# Mutating a minibinder against the thioesterase YigI

The target was YigI, a medium/long-chain acyl-CoA thioesterase from Actinomycetes, and the sequence used may be one domain of it.

Target sequence: MFTIEEGRAVLQAQPFSRLLGTELTEVDADERAVTLQLDLRDELRQQHGFLHGGVIAYLADNALTFAGGLVLGPSVLTGSVNLDYLRPVSAGPVRARATVVEVAGRTAICAVQVSSADDVCAVAQGRVRLVG

Starting 67-residue minibinder: DKLYVRHLRRNRERLRRALRRLESGDDDDDDDDFGAAGEADADLSRAERIEDLRLELRVTARQLAAQ

The predicted pose of the binder on its target:
């Protein structure tokens, strides 16, 4: 388990998350859930004006890893991310809420919903593994 | 939830396929599906990779049954 302050410190140690402006907005120990958020800005858009799918993938991946870290500890890495894009995103803020579905040994199975304006725009499931 | 059910079904089929390949013991496997595995899998033994995939499949199947 980590506090929101500890999670924010980990997030701020990630140069790519600083570049994107990602925020940790929720740590819910009871539901074993975390929420990452970012604002949409022009640098994050693809050529048709929607939020780039790679940013959505990054947000889902990082949210899955934070959720796994909540139950496994800080030395975790992502083992898999299985993401489906459901609809394009034209406005922020964009939120990824990840929850721990199951823990077995050094592995956590996590799920994430990515949303904009309360509409789910992507879903993912993945494995997070304690490596340290 | 129709889109979420589809997501889970796709995950289940991908995992079944990956397990069949890994469990077959085919050392000449040119399929890069496992080569796309995340950083955490780089040093896992084949048995550990099978165990992780079986866990993921069991969870996915349970999530589908709950829909």
């Amino acid at each position: 388990m980590f506090t929101i302050e500890e999670g924010r410190a980990v997030l701020q140690a990630q140069p790519f998350s600083r570049l994107l402006g990602t925020e940790l907005t929720e740590v819910d120990a009871d539901e074993r859930a975390v929420t990452l958020q970012l604002d949409l800005r022009d640098e994050l858009r693809q050529q048709h004006g929607f939020l780039h799918g790679g940013v959505i993938a990054y947000l889902a991946d990082n949210a899955l890893t934070f959720a796994g870290g909540l139950v496994l500890g800080p030395s975790v890495l992502t083992g898999s991310v299985n993401l489906d894009y459901l609809r394009p995103v034209s406005a922020g803020p964009v939120r990824a809420r990840a929850t721990v579905v199951e823990v077995a040994g050094r592995t956590a199975i996590c799920a994430v919903q990515v949303s904009s304006a309360d509409d789910v725009c992507a879903v993912a499931q993945g494995r997070v593994r304690l490596v340290g | 939830d129709k889109l979420y059910v589809r997501h889970l079904r796709r995950n289940r089929e991908r995992l079944r396929r990956a397990l069949r390949r890994l469990e077959s013991g085919d050392d000449d496997d040119d399929d890069d599906d496992f080569g796309a595995a995340g950083e955490a899998d780089a040093d896992l033994s084949r048995a550990e990779r099978i165990e992780d995939l079986r866990l993921e499949l069991r969870v996915t199947a349970r999530q589908l049954a709950a829909q």

The site lay mainly on β-strands, where the target's nonpolar Val101, Ile109 and Val123 sat among polar Asn82 and Gln125 and charged Asp84, Glu102 and Arg127. An adjoining loop carried Leu86 and Arg87. The binder laid two helices, joined by a long acidic loop, against this surface.

All structures and effects on binding described here were computed by a structure prediction model, not measured. Each design was made from the baseline, the best sequence up to that point, and compared with it.

## L8V/E39L/R58F/Q63K

On a quick pass, L8V/E39L/R58F/Q63K seemed to hurt predicted binding, and the model could not place the binder reliably. In helix 2, Arg58 had formed a salt bridge with the target's Glu102, and Gln63 had rested on Val101. Leu8 only grazed the target, and Glu39 made no lasting contact. Phenylalanine cannot pair with a carboxylate, a plausible cost, though no mutation was isolated. The baseline stayed.

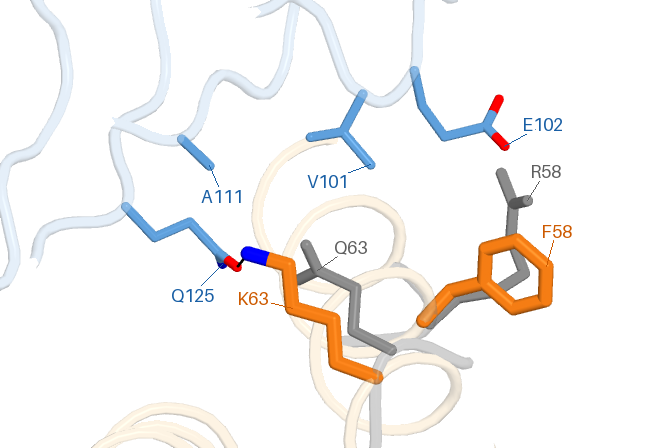
Q63K and R58F near the target's Val101, Glu102, Ala111 and Gln125, with old side chains gray, new ones orange and target residues blue. The close-ups each come from a single predicted structure, whose polar contacts are dashed; the text counts only contacts that most of the models share.

## L8N/L53D

As a result of L8N/L53D, much predicted affinity was lost, and no dependable pose emerged. The binder's Leu8 and Leu53 had only brushed the target's Gln125 and Arg127, respectively, so direct contacts explained little. The leucines may have supported the binder's own fold, a job polar side chains do poorly. Both were retained.

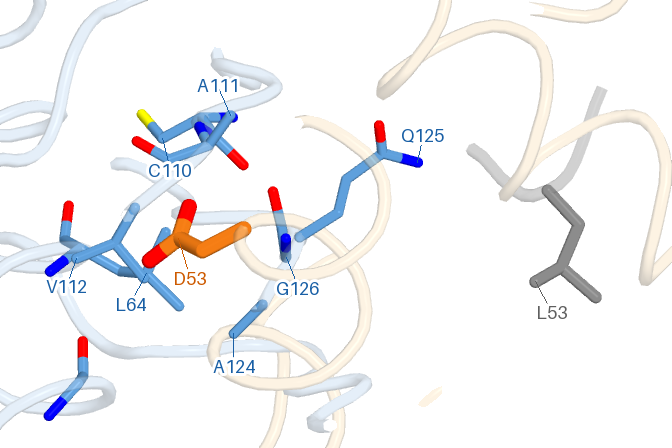
L53D, laid onto the baseline's pose, with target residues including Ala111, Ala124, Gln125 and Gly126.

## E56D/R62K

Against the target, the E56D/R62K form was predicted to perform worse than the baseline and was dropped. Its placement was uncertain. The binder's Glu56 had hydrogen-bonded to Ser80 and Asn82, lain against Ile109 and paired with Arg127, while its Arg62 had paired with Glu102. Both mutations preserved charge, so aspartate's shorter reach or the loss of arginine's broad guanidinium group may have mattered.

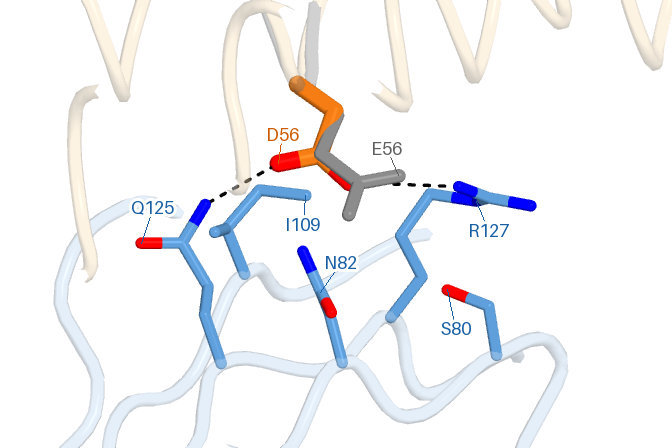
E56D with the target's Ser80, Asn82, Ile109, Gln125 and Arg127.

## L3E/Y4M

L3E/Y4M seemed binding-neutral in the prediction. At the start of helix 1, Glu3 lay on the target's Leu86 as leucine had, and Met4 took over tyrosine's contact with Val123. The binder's Gln63 gained a hydrogen bond to Gln125. With packing largely preserved and no net benefit, the baseline was unchanged.

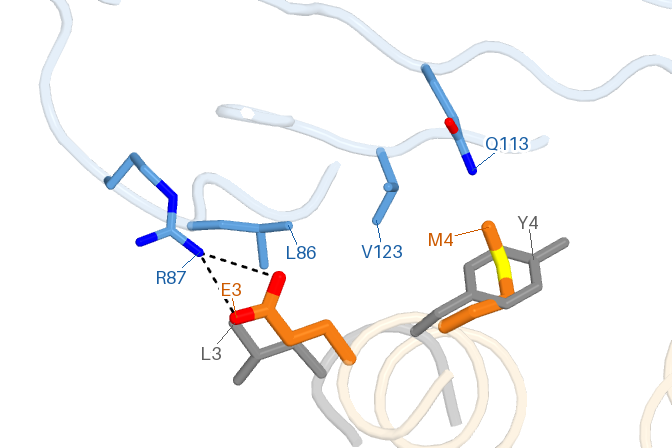
Y4M and L3E with the target's Leu86, Arg87, Gln113 and Val123.

## E48W

With E48W, computed affinity was neither gained nor lost. Position 48 in helix 2 only skimmed the target's Arg129, whether as glutamate or tryptophan, so the large ring apparently found little to cover. The binder's Glu56 lost its hydrogen bond to Ser80 without evident cost. The mutation was not kept.

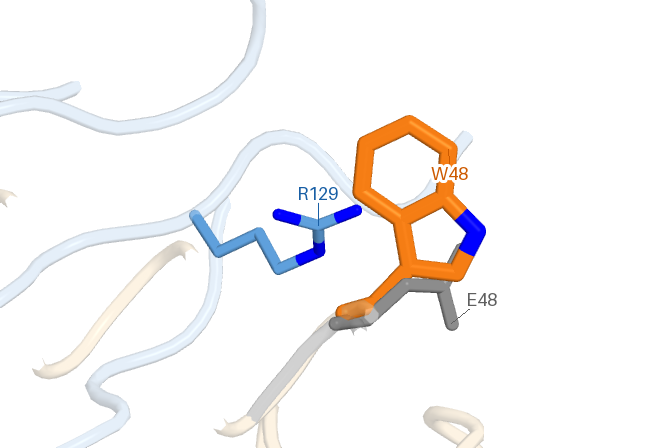
E48W beside the target's Arg129.

## K2E/D31N/L44E/D52I

The K2E/D31N/L44E/D52I form fared worse than the baseline in the model, which found no convincing pose. The binder's Asp52 had hydrogen-bonded to Thr107 and formed salt bridges with Arg127 and Arg129, none of which isoleucine can do. Its Leu44 had leaned on Arg129, while Lys2 and Asp31 had no regular partners. The loss could not be assigned to any one mutation, and the set was discarded.

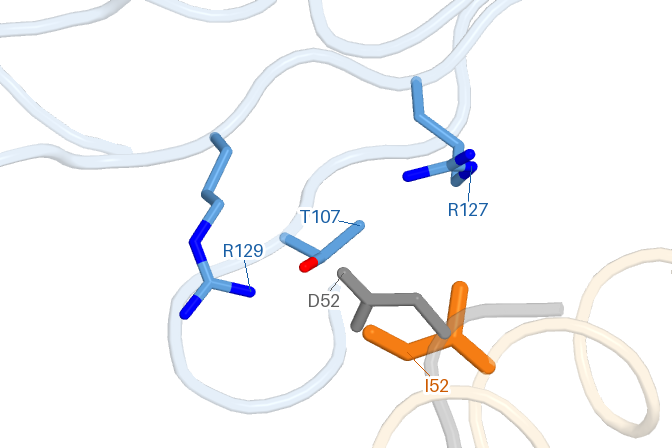
D52I with the target's Thr107, Arg127 and Arg129.

## G38N

A quick look at G38N suggested no change in predicted binding. Gly38, in the binder's loop, had hardly reached the target's Gly79, whereas asparagine settled against it and hydrogen-bonded to its backbone. A bond from a presumably flexible loop may barely repay the cost of ordering that loop. Glycine stayed.

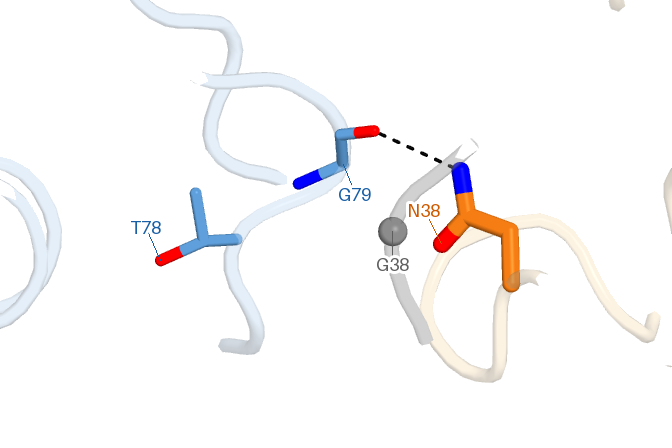
G38N beside the target's Thr78 and Gly79.

## L3E

As a result of L3E alone, predicted affinity was gained. The binder's Glu3 kept leucine's contact with Leu86 and added a salt bridge to Arg87. Glutamate suited this spot, with methylenes for the nonpolar neighbor and a carboxylate for the basic one. The bridge had been absent in L3E/Y4M, hinting that Y4M had offset the benefit. This design became the baseline.

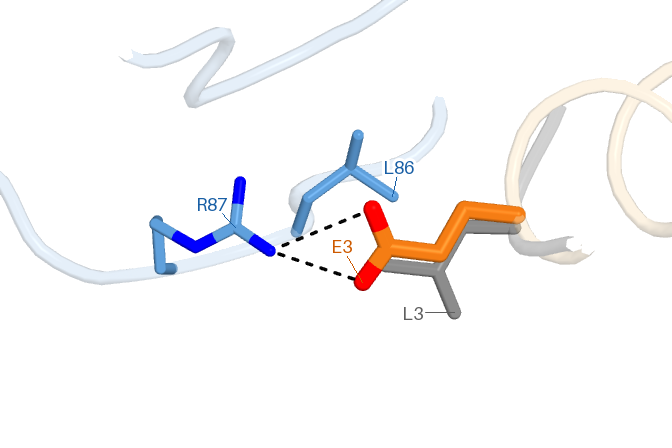
L3E with the target's Leu86 and Arg87.

## T60S

The T60S form was predicted to bind less well than the baseline. Thr60 in helix 2 had hydrogen-bonded to the target's Gln125, but serine scarcely met that residue. Both carry a hydroxyl, so threonine's methyl group probably helped hold it in position. A new hydrogen bond from the binder's Asn11 to Asn82 did not make up the difference, and Thr60 stayed.

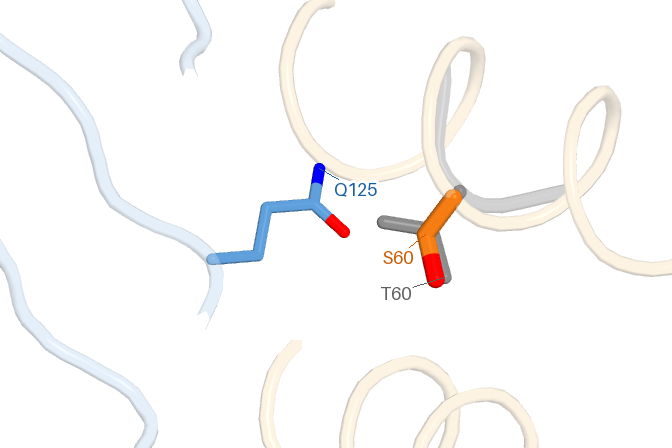
T60S beside the target's Gln125.

## E39D/E56Q

E39D/E56Q appeared to leave modelled binding about where it was. Loop position 39 remained without a stable partner. The binder's Gln56 still lay against Ile109 and Arg127, traded the salt bridge for a hydrogen bond to Arg127, and lost the bonds to Ser80 and Asn82. Elsewhere, the binder's Asp43 paired with Arg129 and its His7 stopped packing against Asp84. Set beside E56D/R62K, this suggested that length mattered more than charge at position 56. Neither mutation was kept.

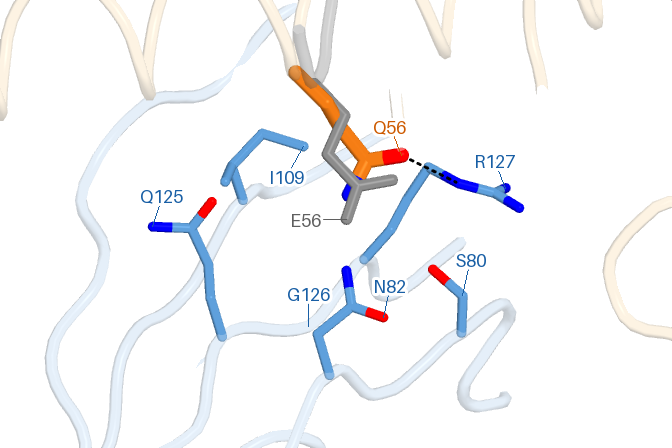
E56Q with target residues including Ser80, Asn82, Ile109 and Arg127.

## D52I/V59A

With D52I/V59A, computed affinity rose, and the pair entered the baseline. The binder's Ile52 gave up aspartate's salt bridges and its contact with Thr107, but lay along Arg127 and Arg129. Ala59 touched Val101, Glu102 and Ile109, as valine had. The binder's Asn11 gained a hydrogen bond to Asn82 while Glu56 lost one, and Arg14 and Arg58 came to rest on Asn82 and Glu102, respectively.

A smaller residue at position 59 may have let helix 2 sit more comfortably, though neither mutation was isolated. D52I had also been part of an unfavorable set, so its effect either depended on context or had been masked there.

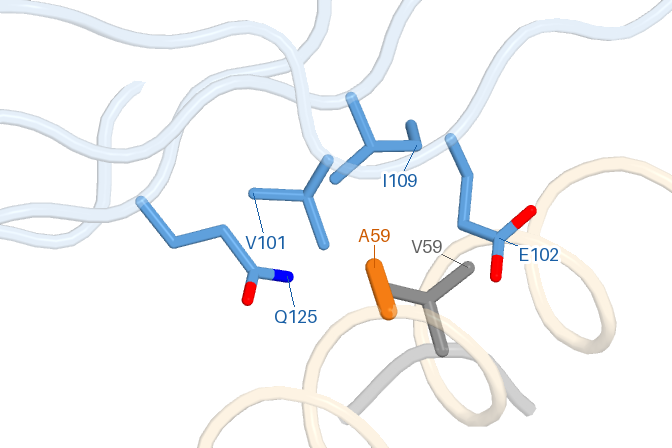
V59A with the target's Val101, Glu102, Ile109 and Gln125.

## H7F/L15Y/D26E/L44E

Against the target, the H7F/L15Y/D26E/L44E form was predicted to outperform the baseline and replaced it. The binder's His7 had hydrogen-bonded to Asp84 and touched Val123 and Ala124. Phe7 gave up that bond but spread across Asn82, Leu83, Asp84, Val123, Ala124 and Gln125. Where Leu15 had only grazed Gln125, Tyr15 hydrogen-bonded to it and to Asn82.

In the binder's loop, Glu26 stayed clear of the target and Glu44 lost leucine's contact with Arg129. The binder's Ile52 also left Arg129, while Arg14 swapped packing for a hydrogen bond to Asn82 and Asn11 lost its own bond there. The aromatic residues were the likeliest source of the gain, though neither was tested alone.

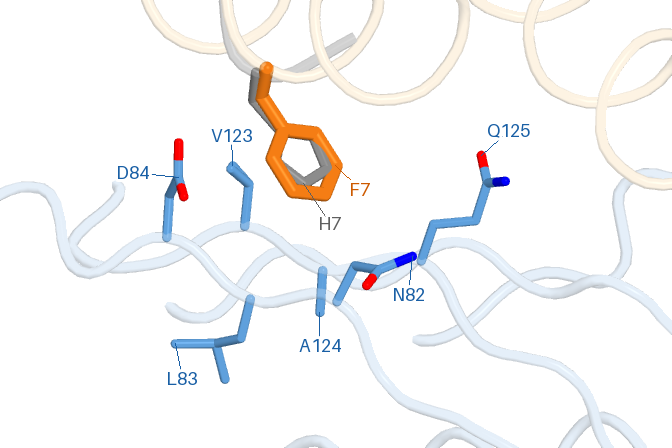
H7F with the target's Asn82, Leu83, Asp84, Val123, Ala124 and Gln125.

## E3Y/F7L/L55I/A59K

On a quick pass, E3Y/F7L/L55I/A59K seemed to hurt predicted binding badly, leaving no trustworthy pose. It removed the charge that paired the binder's Glu3 with Arg87 and the broad ring of Phe7. It also reshaped Leu55, which had nestled among the target's Glu102, Ala104, Thr107 and Ile109, and put a long, charged chain where alanine had fitted. Any of these could have contributed, and all were dropped.

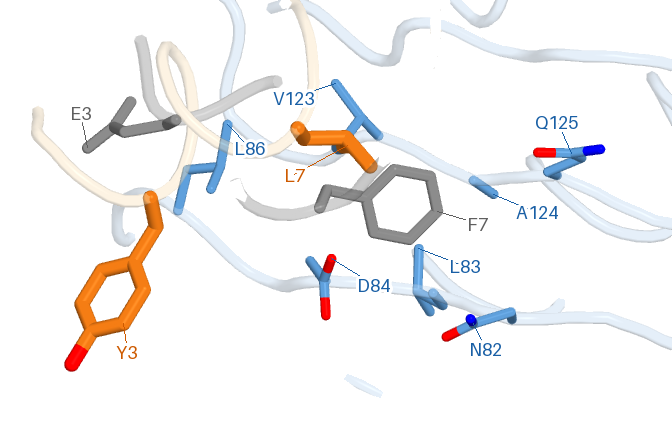
F7L and E3Y with target residues including Asn82, Asp84, Leu86 and Val123.

## A59S/Q63R

As a result of A59S/Q63R, predicted affinity fell sharply, and the binding mode was unresolved. The binder's Ala59 and Gln63 had both touched Val101, with Ala59 also against Glu102 and Ile109. Serine is small, so any harm from it more likely came from polarity or weaker helix formation than from bulk. Arg63 could equally have been responsible, as Q63K had also appeared in an unfavorable design. The baseline stood.

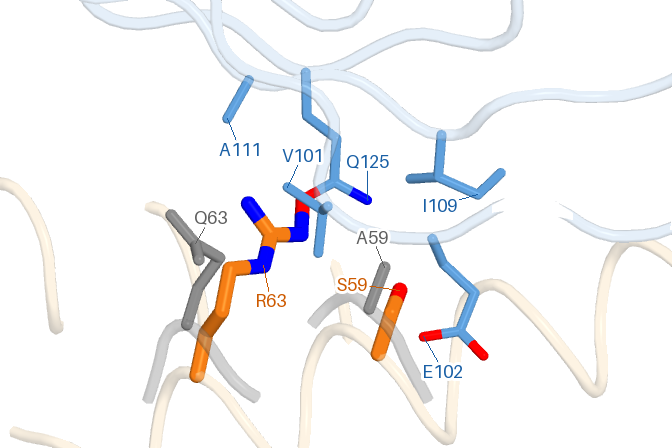
A59S and Q63R with the target's Val101, Glu102, Ile109, Ala111 and Gln125.

## E56D/A59E

The E56D/A59E form performed far worse than the baseline in the model and could not be positioned with confidence. The binder's Glu56 had lain on Ile109 and paired with Arg127, which a shorter side chain might struggle to do. A59E would put a carboxylate beside the target's nonpolar Val101 and Ile109 and like-charged Glu102. Both explanations were plausible, and neither mutation was kept.

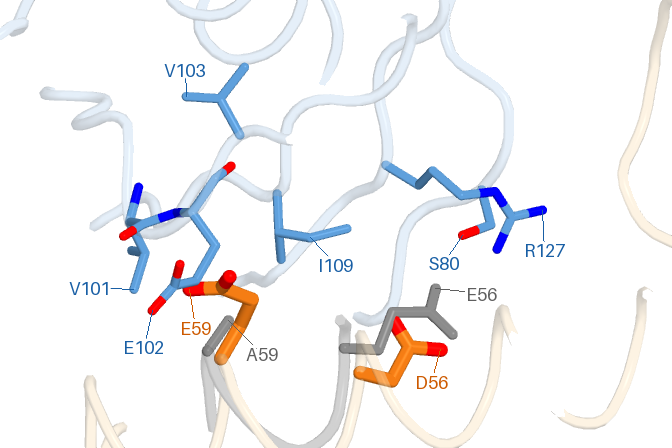
E56D and A59E, laid onto the baseline's pose, with target residues including Val101, Glu102, Ile109 and Arg127.

## N11L/R16Q

N11L/R16Q seemed to help predicted binding and became the baseline. The binder's Asn11 had been resting on Asn82 without a hydrogen bond, and leucine kept that contact while extending to Gln125. Position 16 had no consistent target contact before or after. The binder's Tyr15 lost its bond to Gln125, so added nonpolar packing may have outweighed that polar contact.

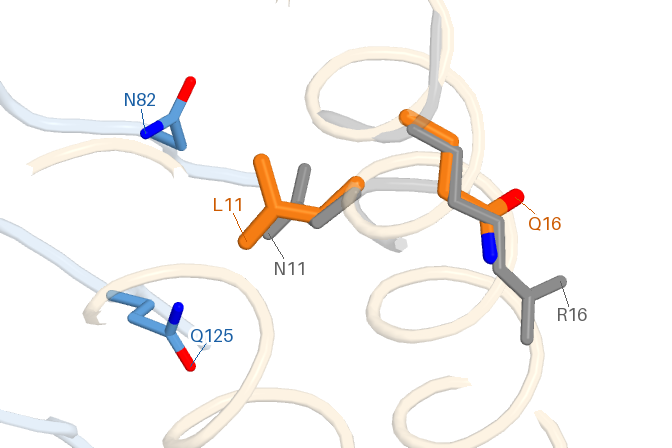
N11L and R16Q, shown with the target's Asn82 and Gln125.

## L11N/A36N

With L11N/A36N, computed affinity was lost. Asparagine at binder position 11 again touched only Asn82, and Tyr15 regained its hydrogen bond to Gln125. In the loop, Asn36 lost alanine's faint contact with the target's Gly79. Because Gln16 was still present, the reversal supported leucine as the source of the preceding gain, although A36N may have contributed to the drop. The baseline was kept.

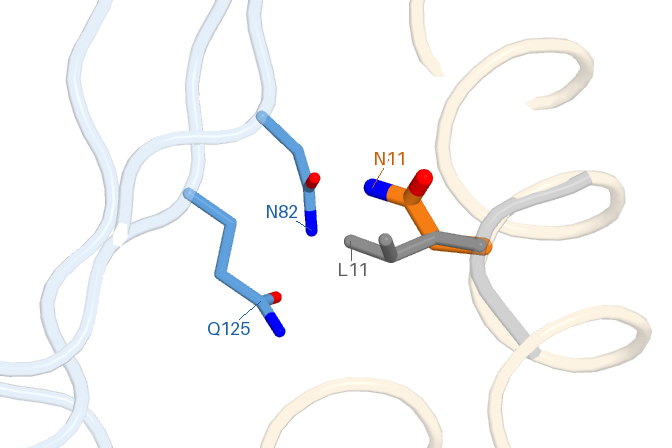
L11N with the target's Asn82 and Gln125.

## The best design

The best design carried L3E/H7F/N11L/L15Y/R16Q/D26E/L44E/D52I/V59A. It was predicted to bind far better than the starting binder, with a confidently modelled interface.

Final sequence: DKEYVRFLRRLRERYQRALRRLESGEDDDDDDDFGAAGEADADESRAERIEILRLELRATARQLAAQ

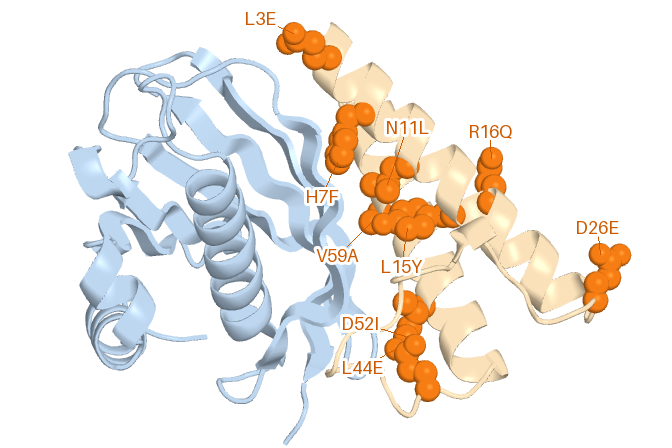
The final complex, with the target pale blue, the binder pale orange and side chains that differ from the start as orange spheres.

## What the target wants from a binder

On helix 1, the predictions favored glutamate at position 3 for the target's Leu86 and Arg87, a broad aromatic ring at 7 across the strands, and leucine at 11 over Asn82 and Gln125. Around these, the binder's Tyr4 covered Val123, Arg10 paired with Asp84, and Arg14 and Tyr15 hydrogen-bonded to Asn82.

On helix 2, they favored a small nonpolar residue at 59 against the target's Val101 and Ile109, a side chain of glutamate or glutamine length at 56 toward Arg127, and threonine at 60 for Gln125. The binder's Ile52 lay on Arg127, Leu55 beside Ala104 and Ile109, and Gln63 on Val101, while Arg58 and Arg62 paired with Glu102.

The predictions argued against serine at binder position 60. Less certainly, because the mutations came in groups, they disfavored aspartate at 56, polar or charged residues at 59, basic residues at 63, replacing the arginines facing Glu102, and making Leu8 and Leu53 polar together. Extra bulk at 48 and a loop hydrogen bond at 38 brought no predicted gain, whereas the best design concentrated its contacts where the two helices met the strands and the adjoining loop.